Side-chain substitutions in a minibinder for an Aliivibrio hydrolase

The starting design is a helical minibinder of 94 residues, set against the strands and loops of its target, a predicted NUDIX hydrolase from Aliivibrio.

Target sequence: MDTHLLSHLLLHKPINYSSSLLSHPLLKNGHFKSAAVLVPIVKRETGYHLILTQRAPHLRHHPSQISFPGGKVEPDDLSLIHTAIRETNEEIGINPAHIKPLVKLNTIPTISGYKVTPIVALIDENYTTAIDYGEVSSTFEAPINHLINPKNTYNHHVFNKKHTYNLIFIPFDKKLIWGVTAEIIHAMNYITA

Starting design: SKERNLRTIEIIYRFFKFLIRRVEPGDHETKRAFQNDFLYYMEILHLKVLGDRGREEFEEKVRRLHERLRRGELLSEKELEEIYRDLVERVRRN

A model of the two together, with the target as the first chain:
Amino acid sequence: MDTHLLSHLLLHKPINYSSSLLSHPLLKNGHFKSAAVLVPIVKRETGYHLILTQRAPHLRHHPSQISFPGGKVEPDDLSLIHTAIRETNEEIGINPAHIKPLVKLNTIPTISGYKVTPIVALIDENYTTAIDYGEVSSTFEAPINHLINPKNTYNHHVFNKKHTYNLIFIPFDKKLIWGVTAEIIHAMNYITA
Amino acid sequence: SKERNLRTIEIIYRFFKFLIRRVEPGDHETKRAFQNDFLYYMEILHLKVLGDRGREEFEEKVRRLHERLRRGELLSEKELEEIYRDLVERVRRN
């Protein structure tokens, strides 16, 4: 990500998700539980990278899925930003002092009954990790320019009587990014168009 | 349209088949990760195309396979194909 993308994010341009066709009845009722994820951006000589996790393979939900660090809002959390930072520290051990929140993106409802708010943050380039292997099997960095490039994004549409759904895949290295994680990354591409 | 959905489902199945076949033979963790992703995707496709029709039955089949992966097993190509064919048959009937 060059200076233009970062400036764009700081100016708080609207970010619409391509799966905004998820006009699920639960959204209309507002009964979703709150969660937050951190979208951790680190500066490297070749450009900006995202820090991603692979969920542990023994987890009951979404085992081995590639995801941003994050989780449920807990009663003592001061804000969604606090939730994202706390969960990142708990899961992969990044020191909160090395996390500089920049912007909140639009909230994404999920079929699991959670509404997820992504928090974009700059991470100190000399960050270190201490992985909680009970939750996360690994962390890795991926160049943002690769992930947001439309040539590396695969879109597939399915239909029912009322709706068209866009299913998004982003292959990277020997990993596959999809679901909410891919939705967030894909939405970042729309702000650079 | 039913034809477009079946085409999309086939494309996604072939994509996962290609990915799984390309995993290094000893890299069981990556293979299980792709098999988990495939199974979850079959559930999503079922939900998005068919809604609640037969949902509980299909999810139970997939849940049993997820549990085997969670225990450290690998699924066979035939077992993955059977889930794909089950989804295709359900879509064709509805």

The binder's first helix lies along the target's His156 to Phe159 strand and reaches Phe169 and Leu176. Its second helix covers the target's Trp178, Leu167 and Ile111, and its third meets a target loop at His58 and Arg60. Every structure and outcome here comes from computation, not from experiment.

1. Leu45, in the second helix, rests on the target's Leu167. Is a mutant with methionine in place of Leu45 predicted to bind worse than the start? Yes, worse. Met45 touches the target's Val158 instead, and the binder's Thr8 loses its packing there, so the longer chain may disturb its neighbours. The start remains the current lead.

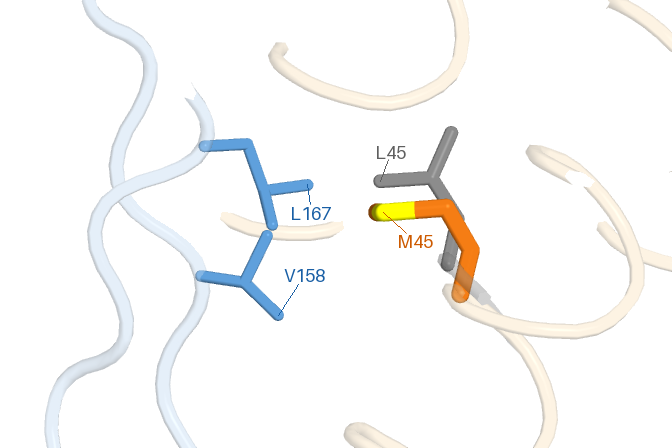
Methionine (orange) in place of Leu45 (gray), with the target's Val158 and Leu167 in blue. These views use one predicted model apiece and draw its polar contacts as dashes; the description keeps to bonds found in a majority of the models.

2. Ala33 grazes the target's Gln54 and Ser64, while Leu47 lies against its Ile111. Does threonine in place of Ala33, with proline in place of Leu47, improve predicted affinity? No, it drops sharply. The mutant cannot be placed reliably on the target. Proline probably disrupts the second helix, though the two effects cannot be separated.

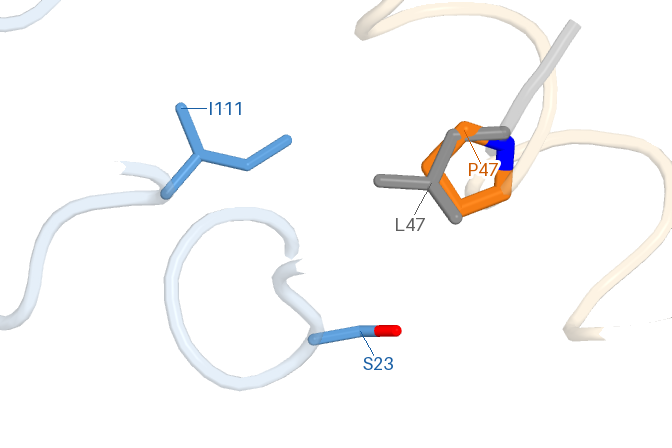
Proline in place of Leu47, with the target's Ser23 and Ile111.

3. Tyr41 sits among the target's Leu167, Phe169 and Trp178. Would aspartate in place of Tyr41 make a weaker binder? Yes, far weaker by prediction. No dependable bound arrangement emerges, plausibly because burying a charge in this hydrophobic patch is costly.

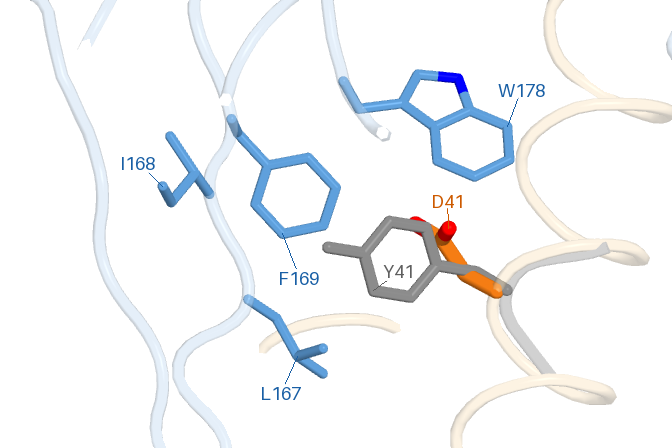
Aspartate in place of Tyr41, laid onto the earlier design's pose, with the target's Leu167, Phe169 and Trp178.

4. Asn5 touches the target's Phe159 and hydrogen-bonds to its backbone; Lys48 touches the target's Tyr165 and makes a backbone hydrogen bond to Asn160. Is binding worse with leucine in place of Asn5 and phenylalanine in place of Lys48? Yes, it is modelled as worse. Phe48 keeps the old partners and adds the target's Leu21, His24, Ile111 and Leu167. Leu5 lies on the target's Val158 and Phe159 but lacks the hydrogen bond, a loss that may outweigh the extra packing.

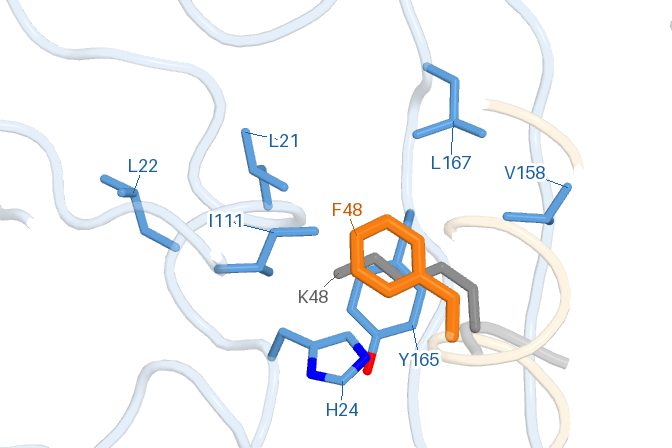
Phenylalanine in place of Lys48, with the target's Leu21, His24, Ile111, Tyr165 and Leu167.

5. Phe34 leans on the target's Lys175, and Tyr41 on the hydrophobic patch. Can you tell whether valine in place of Phe34, with arginine in place of Tyr41, raises affinity? Computed affinity falls steeply. The complex is too uncertain to read contacts from. Charge at position 41 is again a suspect, but the smaller residue at 34 may contribute.

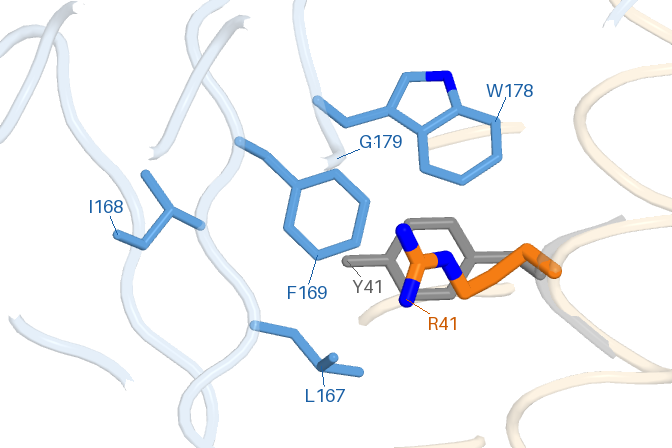
Arginine in place of Tyr41, with the target's Leu167, Phe169 and Trp178.

6. Now pair arginine in place of Tyr41 with aspartate in place of Asn5, the partner of the target's Phe159. Might this weaken the binder? Yes, greatly, the prediction says. Again no trustworthy pose appears. Aspartate lacks asparagine's hydrogen-bond donor and arginine brings charge to a nonpolar surface, so either could be responsible.

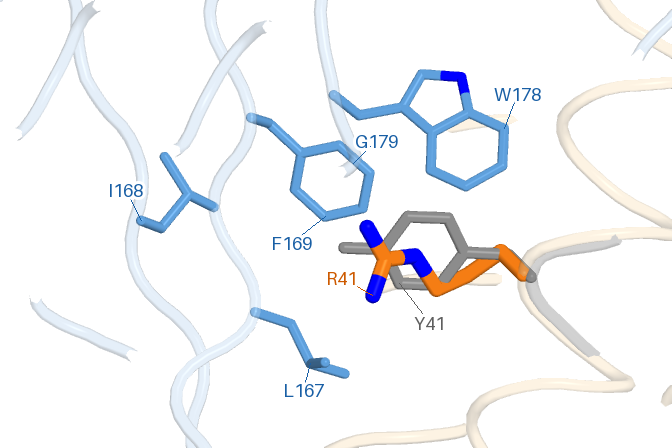
Arginine in place of Tyr41, overlaid on the earlier design's pose, with the target's Leu167, Phe169 and Trp178.

7. Asp37 both touches and hydrogen-bonds to the target's Trp178. Does a mutant with phenylalanine in place of Asp37 bind worse than the current lead? Yes, it is expected to bind far worse. Its placement is uncertain. A phenyl ring cannot replace that hydrogen bond, and it may also be too bulky here.

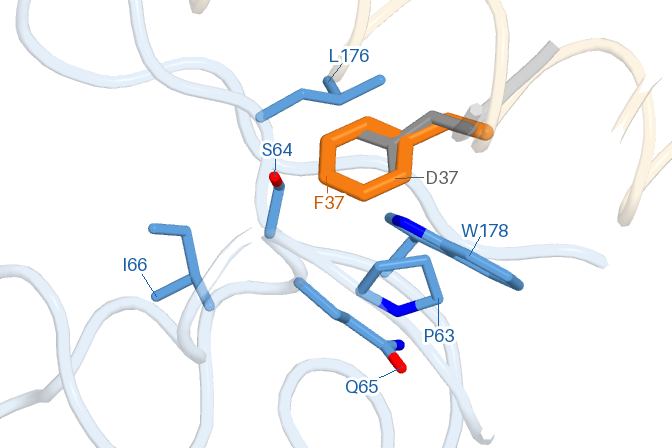
Phenylalanine in place of Asp37, with the target's Pro63, Ser64, Gln65 and Trp178.

8. Return to Asn5 and its bond to the backbone of the target's Phe159. Does methionine in place of Asn5, alone, improve affinity? No, predicted affinity drops a long way. No convincing complex forms. This substitution isolates the position, and suggests that the amide's bond to the strand matters more than a hydrophobic contact would.

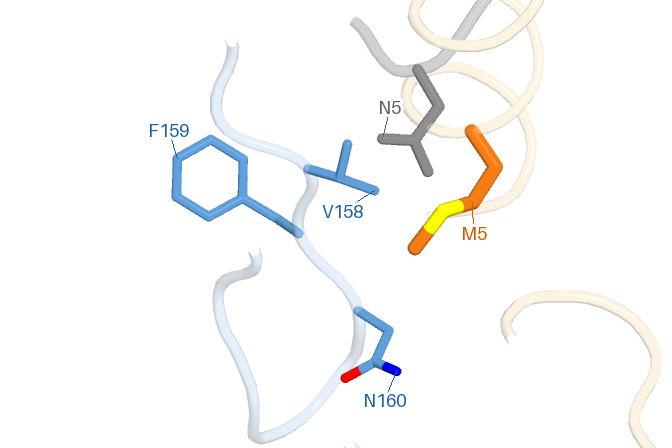
Methionine in place of Asn5, with the target's Val158, Phe159 and Asn160.

9. Val49 meets the target's Val158. Would you expect phenylalanine in place of Val49 to weaken binding? It does, severely, as computed. There are no reliable new contacts to inspect, but the ring probably needs more room than valine's site offers.

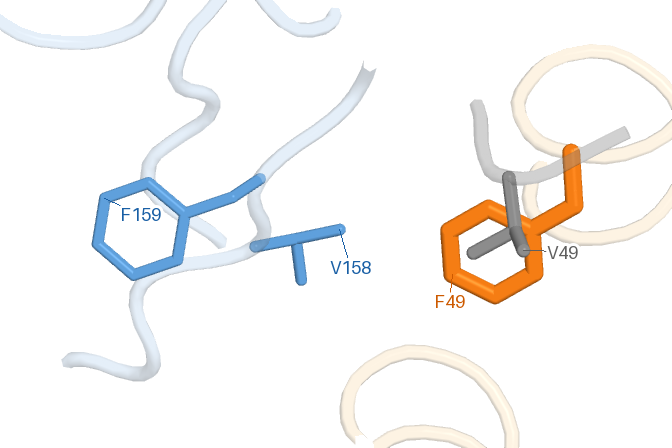
Phenylalanine in place of Val49, with the target's Val158 and Phe159.

10. Ala33 scarcely reaches the target's Gln54 and Ser64. Is the mutant with glutamine in place of Ala33 a worse binder? Yes, predicted binding is worse, and the start is still the current lead. Gln33 gains a hydrogen bond to Gln54 and rests against Ser64, so the contacts do not explain the loss.

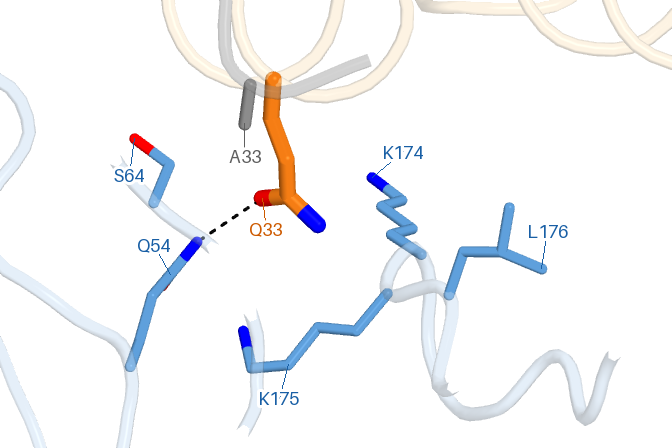
Glutamine in place of Ala33, with the target's Gln54 and Ser64.

11. Tyr40 lies against the target's His62 and Trp178. Does serine in place of Tyr40 improve affinity? Yes, modelled affinity improves, and this mutant becomes the current lead. Ser40 keeps Trp178 and gives up His62, while the binder's Leu45 loses touch with the target's Leu167. Perhaps a smaller side chain lets the helix settle more comfortably beside Trp178.

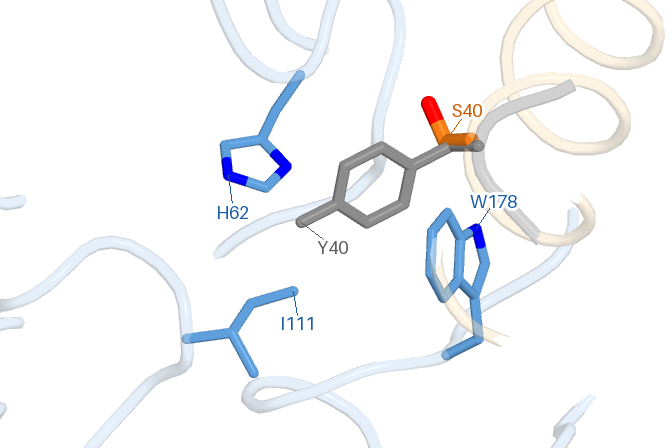
Serine in place of Tyr40, with the target's His62, Ile111 and Trp178.

12. Ile11, in the first helix, only brushes the target's His156. Might glutamate in place of Ile11 make a weaker binder? It is predicted to be stronger, in fact, and Glu11 joins Ser40 in the current lead. The contact stays marginal and offers no explanation, though a polar residue may suit this edge of the interface.

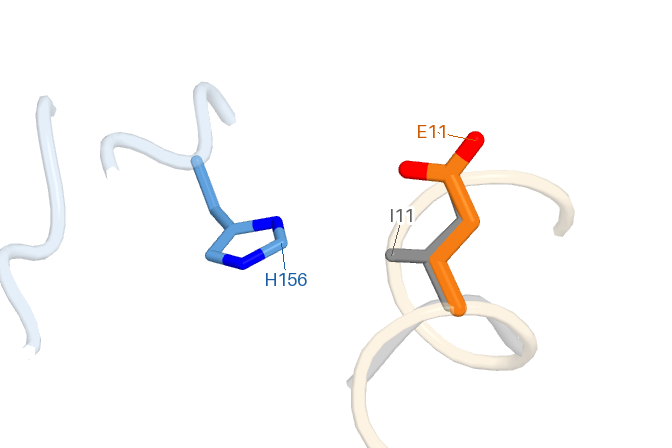
Glutamate in place of Ile11, with the target's His156.

13. Tyr41 still covers the target's Leu167, Phe169 and Trp178, while Arg63, in the third helix, has no lasting target contact. Is binding worse with valine in place of Tyr41 and glutamate in place of Arg63? No, it is computed to be better, and both pass into the current lead. Val41 keeps Phe169 and Trp178, and Glu63 finds no steady partner. The binder's Phe15 gains the target's Tyr154 and Pro171, and its Asn5 gains the target's Val158. Unlike aspartate or arginine, valine stays hydrophobic, and its small size may let the first helix approach. Neither substitution can take the credit alone.

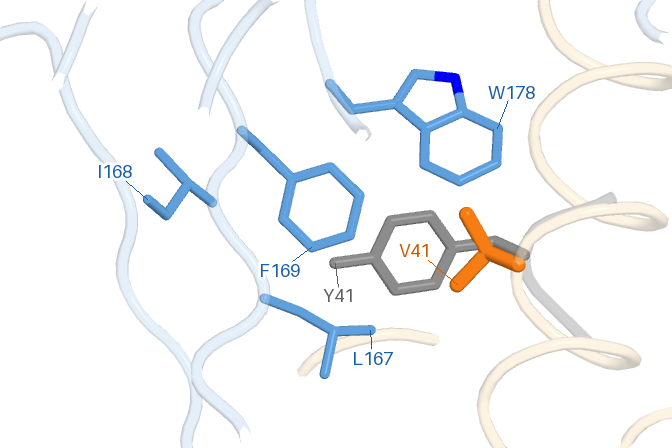
Valine in place of Tyr41, with the target's Leu167, Phe169 and Trp178.

14. Phe34 now spans the target's Lys174, Lys175 and Leu176. Will tyrosine in place of Phe34 raise affinity? No, predicted affinity holds about steady, and Phe34 stays. Tyr34 adds a hydrogen bond to the backbone of Lys174 but leaves Lys175, possibly an even trade.

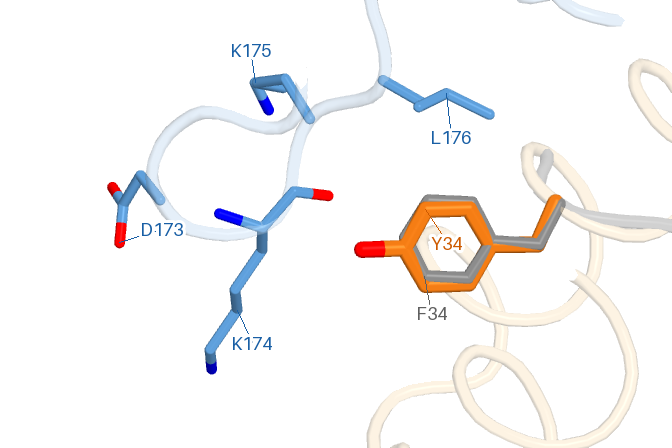
Tyrosine in place of Phe34, with the target's Lys174, Lys175 and Leu176.

15. Ile44 touches the target's Ile111 and Trp178. Does methionine in place of Ile44 weaken the binder? No, the two are modelled as roughly equivalent, and Ile44 stays. Met44 adds the target's Leu167, and the binder's Asn36 and His66 gain contacts with the target's Ser64 and Pro63. These gains may be offset as the binder's Leu45 and Asp37 lose packing against Leu167 and Trp178, respectively.

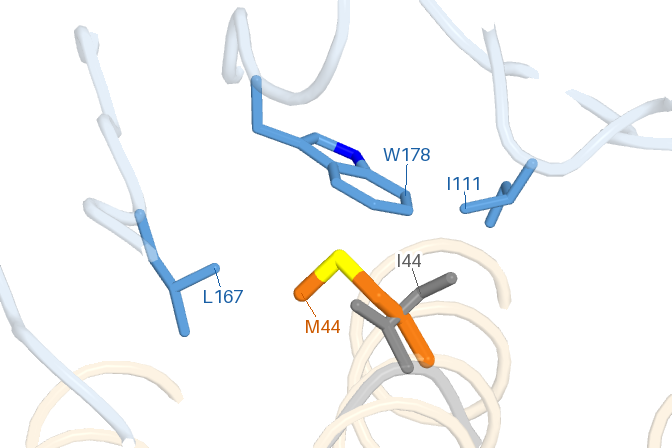
Methionine in place of Ile44, with the target's Ile111, Leu167 and Trp178.

16. Glu11 just skims the target's His156. Is a mutant with threonine in place of Glu11 worse than the current lead? No, their predicted binding is comparable, and Glu11 is kept. Thr11 sits more fully against His156. That both polar residues serve suggests that negative charge is not essential here.

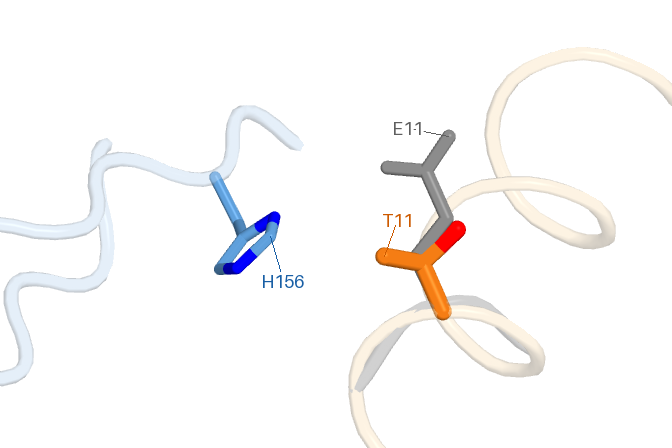
Threonine in place of Glu11, with the target's His156.

The best design overall is mutant 13, which carries Glu11, Ser40, Val41 and Glu63 and is predicted to bind far better than the start, with a confidently modelled interface.

Final design: SKERNLRTIEEIYRFFKFLIRRVEPGDHETKRAFQNDFLSVMEILHLKVLGDRGREEFEEKVERLHERLRRGELLSEKELEEIYRDLVERVRRN

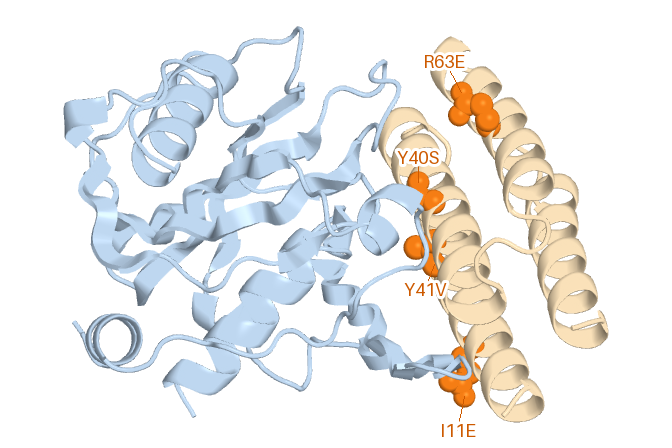
The whole final complex, with the target pale blue, the binder pale orange and the side chains that differ from the start as orange spheres.

So what does this target want from a binder? In the first helix, the predictions favor Asn5 and Thr8 hydrogen-bonding to the backbone of the target's Phe159 and His157, with hydrophobic Ile12, Phe15 and Phe16 around its Phe169. Of these, only Asn5 is tested by substitution. At the edge, position 11 appears to prefer a polar side chain.

In the second helix, they favor surrounding the target's Trp178 with a hydrogen-bonding Asp37, a small Ser40 and nonpolar residues at 41 and 44. Position 34 accepts phenylalanine or tyrosine, while Leu45 and Val49 suit the surface around the target's Val158. The predictions argue against charge at 41, hydrophobic replacements at 5 and 37, a large ring at 49 and probably proline within the helix. Extra contacts alone do not ensure better predicted binding.